# Mutational analysis of a nanobody against a putative Synechococcus redox protein

A helical protein surface that mixes charged and nonpolar groups poses a difficult chemical problem. A binder must cover the nonpolar side chains while offering partners to the polar groups it removes from water. The site examined here, on a putative redox protein from unclassified Synechococcus, was of this kind, and the binder was a 121-residue nanobody (VHH). All structures and binding outcomes below were computed, and none was measured.

Target sequence (possibly one domain of the protein): MIATALGTCVLTIMGIAAKRQGWELGEATAVVEKTMTSQAPRQIQNLKVVISLPRNITEAQRRVLKHVVNDCPVKRNLDPSITIDLVWS

Starting nanobody: QVQLVESGGGLVQAGGSLRLSCAASGFDFDVWRMEWYRQAPGKEREGVASIGSGGHGTRYADSVKGRFTISRDNAKNTVYLQMNSLKPEDTAVYYCNVLLDYGYYDKPKYWGQGTQVTVSA

Folding the sequences together gives this model.
């Protein structure tokens, strides 16, 4: 499913960035919430990705992760009519 | 603005030791992997050693393994290169380097001015 691919992409991109720099990313999560159109044709309207980082991640590291996640390949290949919200908790 | 300033180079006899320092400013030092490179006359600049932001994840060129040790002090914004059992082929200008990898379109790379290391036979 497209929502699962997006969540996996976000986690993978963050993992690559963390490994490159030597950060311990720990138990990060990316939970994707899908919203469908209410009227026909019924299709994906919004994907909300709730990203949780372990508390050991500093604000400076968090800023880097936010930039890096914007380059997710799955996000780039989605239909432009789909809105994507990245929520950092 | 990003500044990297190397020091500690000099002339030393083969078998000797030197400790290089790189003082960093103008960026969040403790976020980024730091690296040492060197360039001998007439040769391309080559990677020597690399250290992750927390002081782990060290990597070394095969030619320096067991002889050189990279370390860092994040409280002092400084990265070090301890060079032991030096050989004439280690003669080069040594540079510290950081790549601020913010993603696909924002990856500025910064170099220091370099410090000369000369190892006499």
């Amino acid at each position: 499913m497209i929502a699962t691919a997006l969540g996996t992409c976000v986690l993978t991109i963050m993992g690559i960035a963390a490994k490159r720099q030597g950060w311990e990313l720990g138990e990060a999560t990316a939970v994707v919430e899908k919203t469908m159109t209410s009227q026909a044709p019924r299709q994906i309207q919004n994907l909300k990705v709730v990203i949780s980082l372990p508390r050991n991640i500093t604000e400076a590291q968090r800023r880097v992760l936010k930039h890096v996640v914007n380059d997710c390949p799955v996000k780039r290949n989605l239909d432009p009519s789909i809105t994507i919200d990245l929520v950092w908790s | 603005q990003v500044q990297l300033v190397e020091s500690g180079g000099g002339l030393v006899q083969a078998g000797g030791s030197l400790r290089l320092s790189c003082a960093a400013s103008g960026f969040d030092f403790d976020v980024w992997r730091m690296e040492w490179y060197r360039q001998a006359p007439g040769k391309e600049r080559e990677g020597v050693a690399s250290i992750g932001s927390g002081g782990h994840g060290t990597r070394y060129a095969d030619s320096v393994k067991g002889r050189f040790t990279i370390s860092r002090d994040n409280a002092k914004n400084t990265v070090y290169l301890q060079m032991n059992s030096l050989k004439p082929e280690d003669t080069a200008v040594y540079y510290c380097n950081v790549l601020l990898d913010y993603g696909y379109y924002d990856k500025p790379k910064y170099w220091g001015q370099g410090t000369q290391v000369t190892v006499s036979a």

Numbering runs sequentially along each chain and follows no antibody scheme. Target residues are labelled as such, and all others belong to the nanobody.

In the starting model, CDR1 residues D28, V31, W32 and R33 lay against two helical segments of the target and an adjoining loop. S53 of CDR2 paired its backbone with that of target Q21, while D101, Y102 and Y104 of CDR3 reached target R20, V64, H67 and D71. Each mutant was made from, and compared with, the best design so far, termed the working design.

## 1. S53N and G54Y

Introduced together, S53N and G54Y were a large setback for predicted binding. S53 had formed a backbone hydrogen bond with target Q21, and G54 had grazed target G22. The mutant could not be placed reliably on the target. Larger side chains may have crowded this close approach, but neither mutation could be blamed individually.

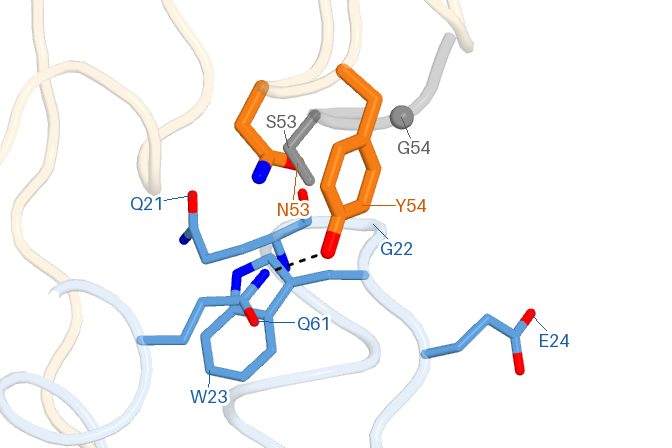
S53N and G54Y near target Q21, G22, W23, E24 and Q61, with old side chains in gray, new ones in orange and target residues in blue. Each close-up shows one of several predicted models, with close polar atoms joined by dashes; a bond that most other predictions lack is treated as absent in the text.

## 2. S53Y and Y104F

The S53Y/Y104F mutant was predicted to lose affinity. Both original residues had made hydrogen bonds through their backbones, S53 to target Q21 and Y104 to target D71. No dependable complex emerged, and the effect of added bulk in CDR2 could not be separated from that of the missing hydroxyl in CDR3.

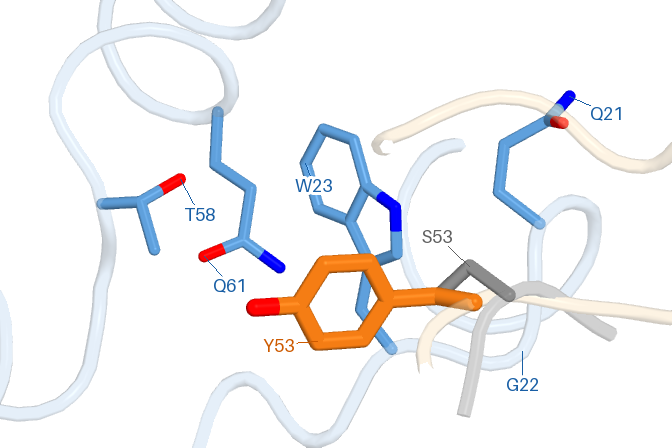
S53Y with target Q21, G22, W23, T58 and Q61.

## 3. G103S

Modelled binding was impaired in the G103S mutant. G103 had only brushed target V68 and D71, and the mutant's binding mode was uncertain. Glycine fits tight spaces and adopts backbone angles unfavorable to other residues, either of which might have mattered here.

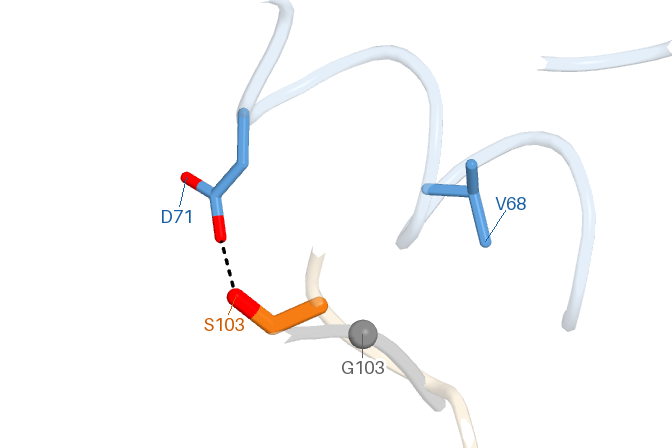
G103S with target V68 and D71.

## 4. D101P and Y104F

Given D101P and Y104F, the mutant was expected to fall far short of the working design in binding. D101 had packed against target R20 and formed a salt bridge with it, while the Y104 backbone had bonded to target D71. The new contacts could not be assigned. Proline removes the charge and constrains the backbone, a plausible cost, although a contribution from Y104F was not excluded.

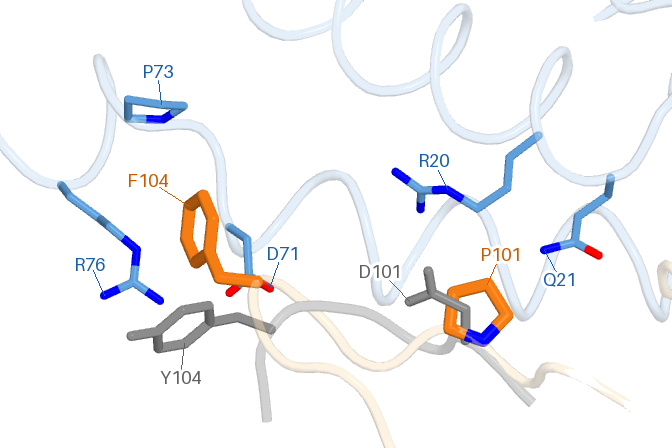
D101P and Y104F laid onto the earlier design's pose, with target R20, Q21, D71, P73 and R76.

## 5. D28N

For D28N, the computed verdict was a probable loss of affinity. D28 had rested on target A60 and formed a salt bridge with target R63, whereas the mutant gave no trustworthy arrangement. Because asparagine is similar in size but neutral, the result suggested that the negative charge mattered.

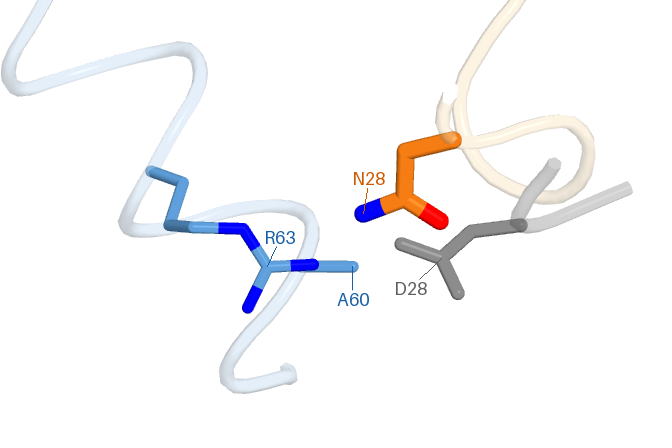
D28N with target A60 and R63.

## 6. L99V and Y104R

Introduced together, L99V and Y104R improved predicted binding. Position 99 had no consistent target contact as either leucine or valine. R104 kept the backbone hydrogen bond to target D71 but brought a positive charge near target R76, and D101 ceased to pack against target R20 while retaining its salt bridge. These contacts did not explain the gain. Both mutations entered the working design.

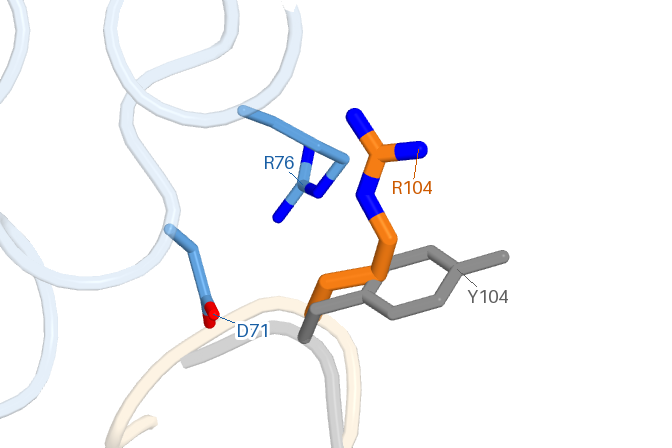
Y104R with target D71 and R76.

## 7. G52L

The G52L mutant was predicted to gain affinity. Glycine had scarcely reached target Q21 and G22, whereas leucine packed against both. Its nonpolar side chain probably filled vacant space where the target helix gave way to a loop. G52L was carried forward.

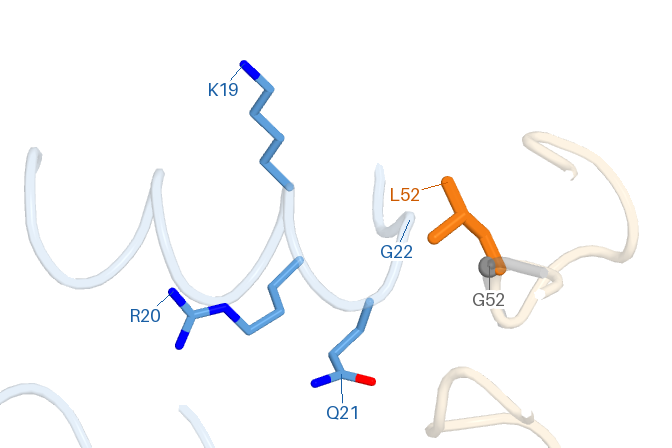
G52L with target K19, R20, Q21 and G22.

## 8. S53W

Modelled binding was severely impaired in the S53W mutant. In the working design, S53 made two hydrogen bonds to the backbone of target Q21, one through its own backbone and one through its hydroxyl. With tryptophan, no reliable complex was obtained. The large indole probably could neither fit this close approach nor replace the hydroxyl's bond.

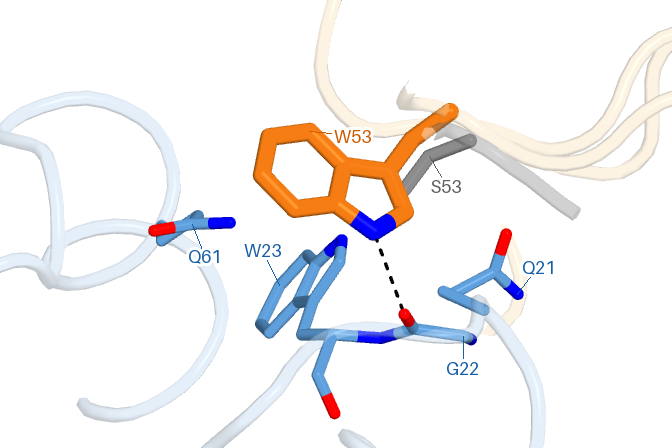
S53W with target Q21, G22, W23 and Q61.

## 9. D101Q

Given D101Q, the mutant was expected to bind less well than the working design. Glutamine lay against target R20 but could not reproduce the aspartate's salt bridge. K107 also no longer sat near the like charge of target R20, yet any relief from repulsion apparently failed to repay the lost ion pair.

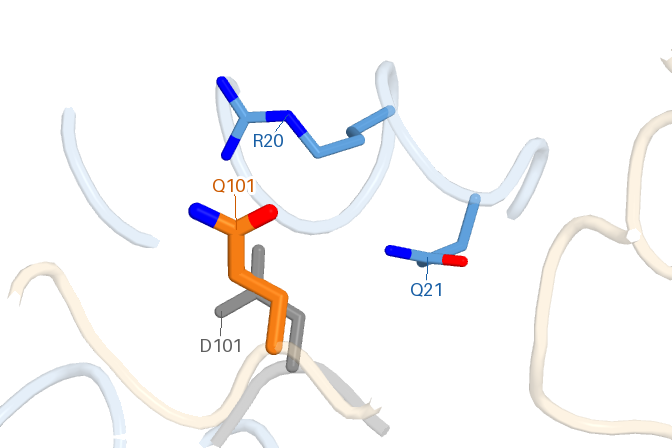
D101Q with target R20 and Q21.

## 10. V31I

The prediction for V31I was a probable gain in affinity. Isoleucine preserved this CDR1 position's backbone hydrogen bond to target W23 and its packing against target W23 and A60, and it also reached target Q61. One extra carbon thus appeared to enlarge the contact without disturbing it. V31I joined the working design.

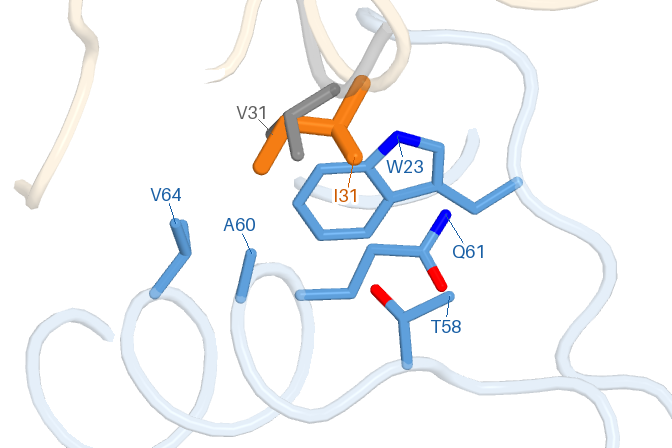
V31I with target W23, T58, A60, Q61 and V64.

## 11. R104Y

Introduced into this binder, the reversion R104Y was a setback for predicted binding. The backbone hydrogen bond to target D71 persisted, the like charge beside target R76 disappeared, and Y105 gained packing against target R76. These seemingly favorable changes left the loss unexplained. The result nevertheless suggested that arginine had contributed to the gain in mutant 6, and R104 was kept.

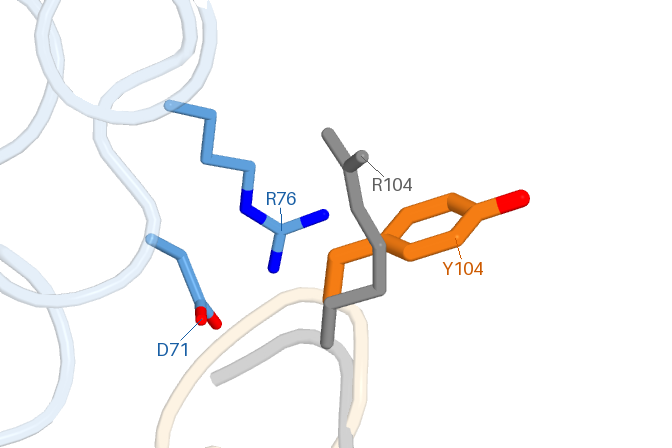
R104Y with target D71 and R76.

## 12. Y102T

The Y102T mutant was computed to lose affinity. The tyrosine had lain across target V64 and H67, roughly one helical turn apart, whereas threonine only skimmed target V64, H67 and V68. The shorter side chain probably left this patch poorly covered. K107 was also no longer close to target R20.

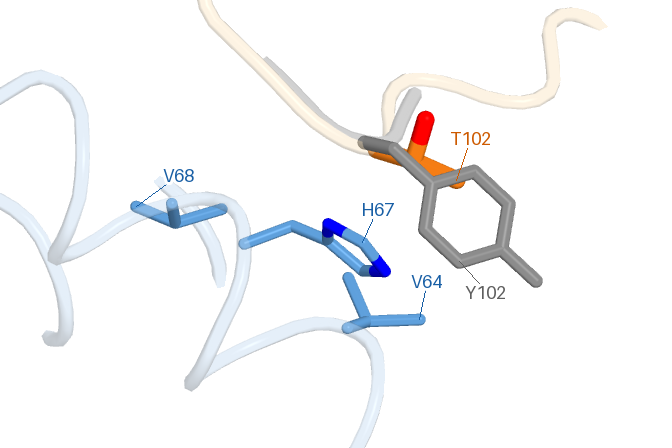
Y102T with target V64, H67 and V68.

## 13. D101W and R104Y

Modelled binding was essentially unchanged in the D101W/R104Y mutant. Its interface, however, was rearranged. W101 exchanged the salt bridge for packing against target I16, A17, R20 and V68. Y104 kept the backbone bond to target D71 and packed against target I13, D71 and P73.

Elsewhere, E35 took over the salt bridge to target R20. R33 lost its hydrogen bond to the backbone of target R20 but gained packing against target R20 and Q21, and Y102 no longer rested on target V64 and H67. Since R104Y alone had been unfavorable, D101W appeared to compensate, perhaps through its broad nonpolar contact. Neither mutation was retained.

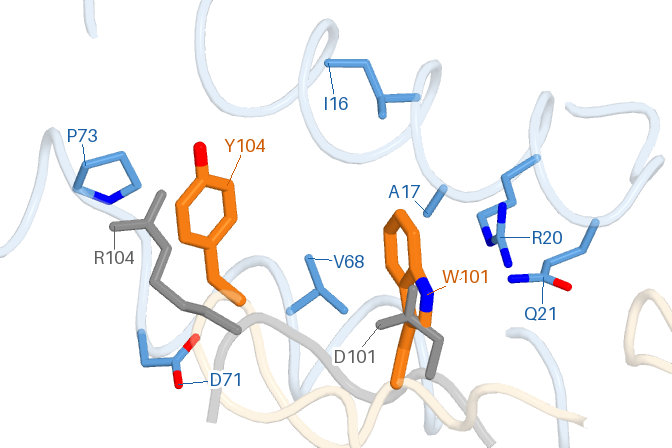
D101W and R104Y with target I16, A17, R20, Q21, V68, D71 and P73.

## 14. Y102L

Given Y102L, binding was expected to fall short of that of the working design. Like tyrosine, leucine packed against target V64 and H67, and it added a backbone hydrogen bond to target H67. The contacts alone therefore did not account for the decline. A branched aliphatic group may have matched the patch less well than a flat ring.

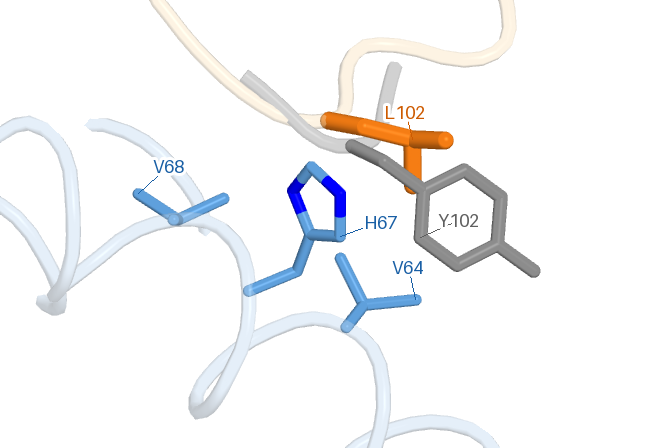
Y102L with target V64, H67 and V68.

## 15. Y105H

For Y105H, the model indicated probably no real difference in affinity. Tyrosine and histidine each made only glancing contact with target D71, consistent with a position at the edge of the interface. Y105 was kept.

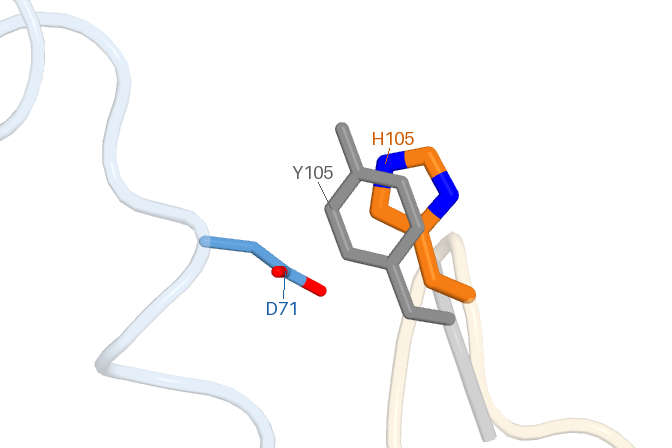
Y105H with target D71.

## 16. S53R and Y102L

Introduced together, S53R and Y102L were a large setback for computed binding. R53 packed against target W23 but lost both of serine's hydrogen bonds to target Q21. L102 made a backbone hydrogen bond to target H67 without the tyrosine's packing against target V64 and H67. The decline exceeded that of Y102L alone, suggesting a further cost from disrupting the CDR2 hydrogen bonds.

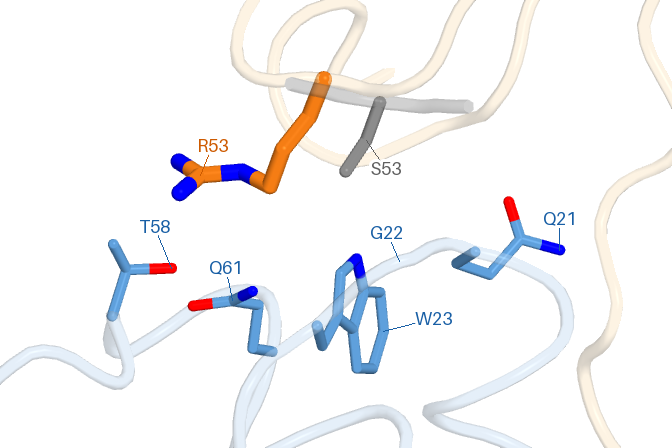
S53R with target Q21, G22, W23, T58 and Q61.

## 17. Y102F

The Y102F mutant was predicted to keep roughly the affinity of the working design. Phenylalanine covered target V64 and H67 as tyrosine had. Together with the threonine and leucine results, this suggested that the aromatic ring mattered and the hydroxyl was dispensable. Y102 remained in place.

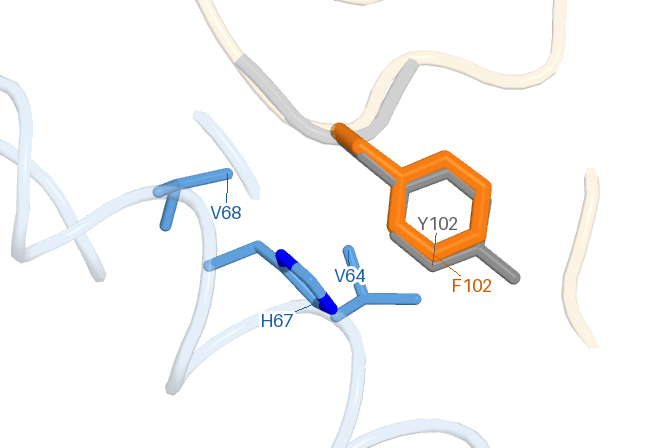
Y102F with target V64, H67 and V68.

## 18. Y105Q

Modelled binding was about the same in the Y105Q mutant. Glutamine gave up the tyrosine's marginal contact with target D71 and found no lasting replacement, again implying that this side chain contributed little. The mutation was not adopted.

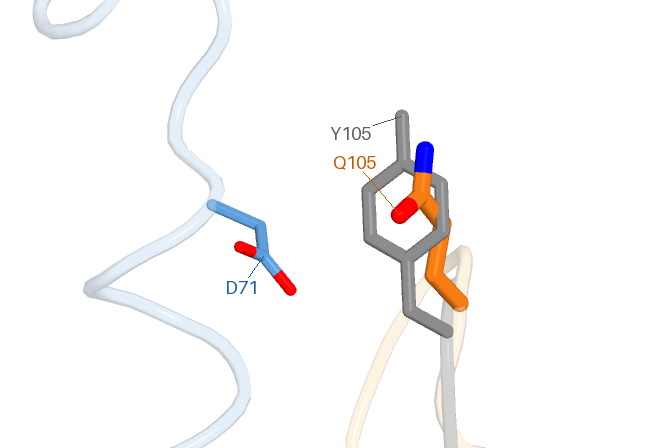
Y105Q with target D71.

## Final design and requirements of the site

The best design carried V31I, G52L, L99V and Y104R. It was predicted to bind far better than the starting nanobody, and its interface was modelled with confidence.

Final nanobody: QVQLVESGGGLVQAGGSLRLSCAASGFDFDIWRMEWYRQAPGKEREGVASILSGGHGTRYADSVKGRFTISRDNAKNTVYLQMNSLKPEDTAVYYCNVVLDYGRYDKPKYWGQGTQVTVSA

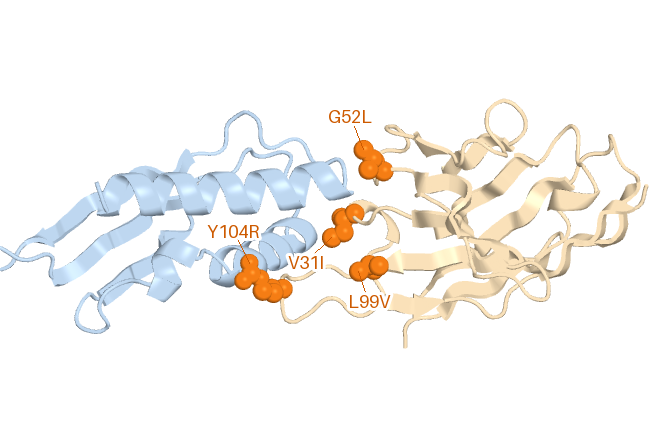
The whole final complex, with the target in pale blue, the nanobody in pale orange and side chains that differ from the start as orange spheres.

Around target Q21, G22 and W23, the predictions favored backbone hydrogen bonding flanked by nonpolar packing. Isoleucine was preferred to valine at position 31, and leucine to glycine at 52, while position 53 was best served by the small, hydrogen-bonding serine. W32 and R33 also contacted this region but were never varied.

Along the helices, the predictions favored an acidic D28 facing target R63 and an aromatic ring, tyrosine or phenylalanine, at 102 over target V64 and H67. Target R20 appeared to need an acidic partner, supplied by D101 or, in the rearranged tryptophan mutant, by E35. Arginine was preferred to tyrosine at 104 for reasons the contacts did not reveal. Position 105 tolerated both substitutions, and L99V was never tested alone.

The predictions argued against enlarging S53 or G103, neutralizing either aspartate without compensation, and removing the ring at 102. G54Y and D101P also warranted caution, although each appeared only in a double mutant.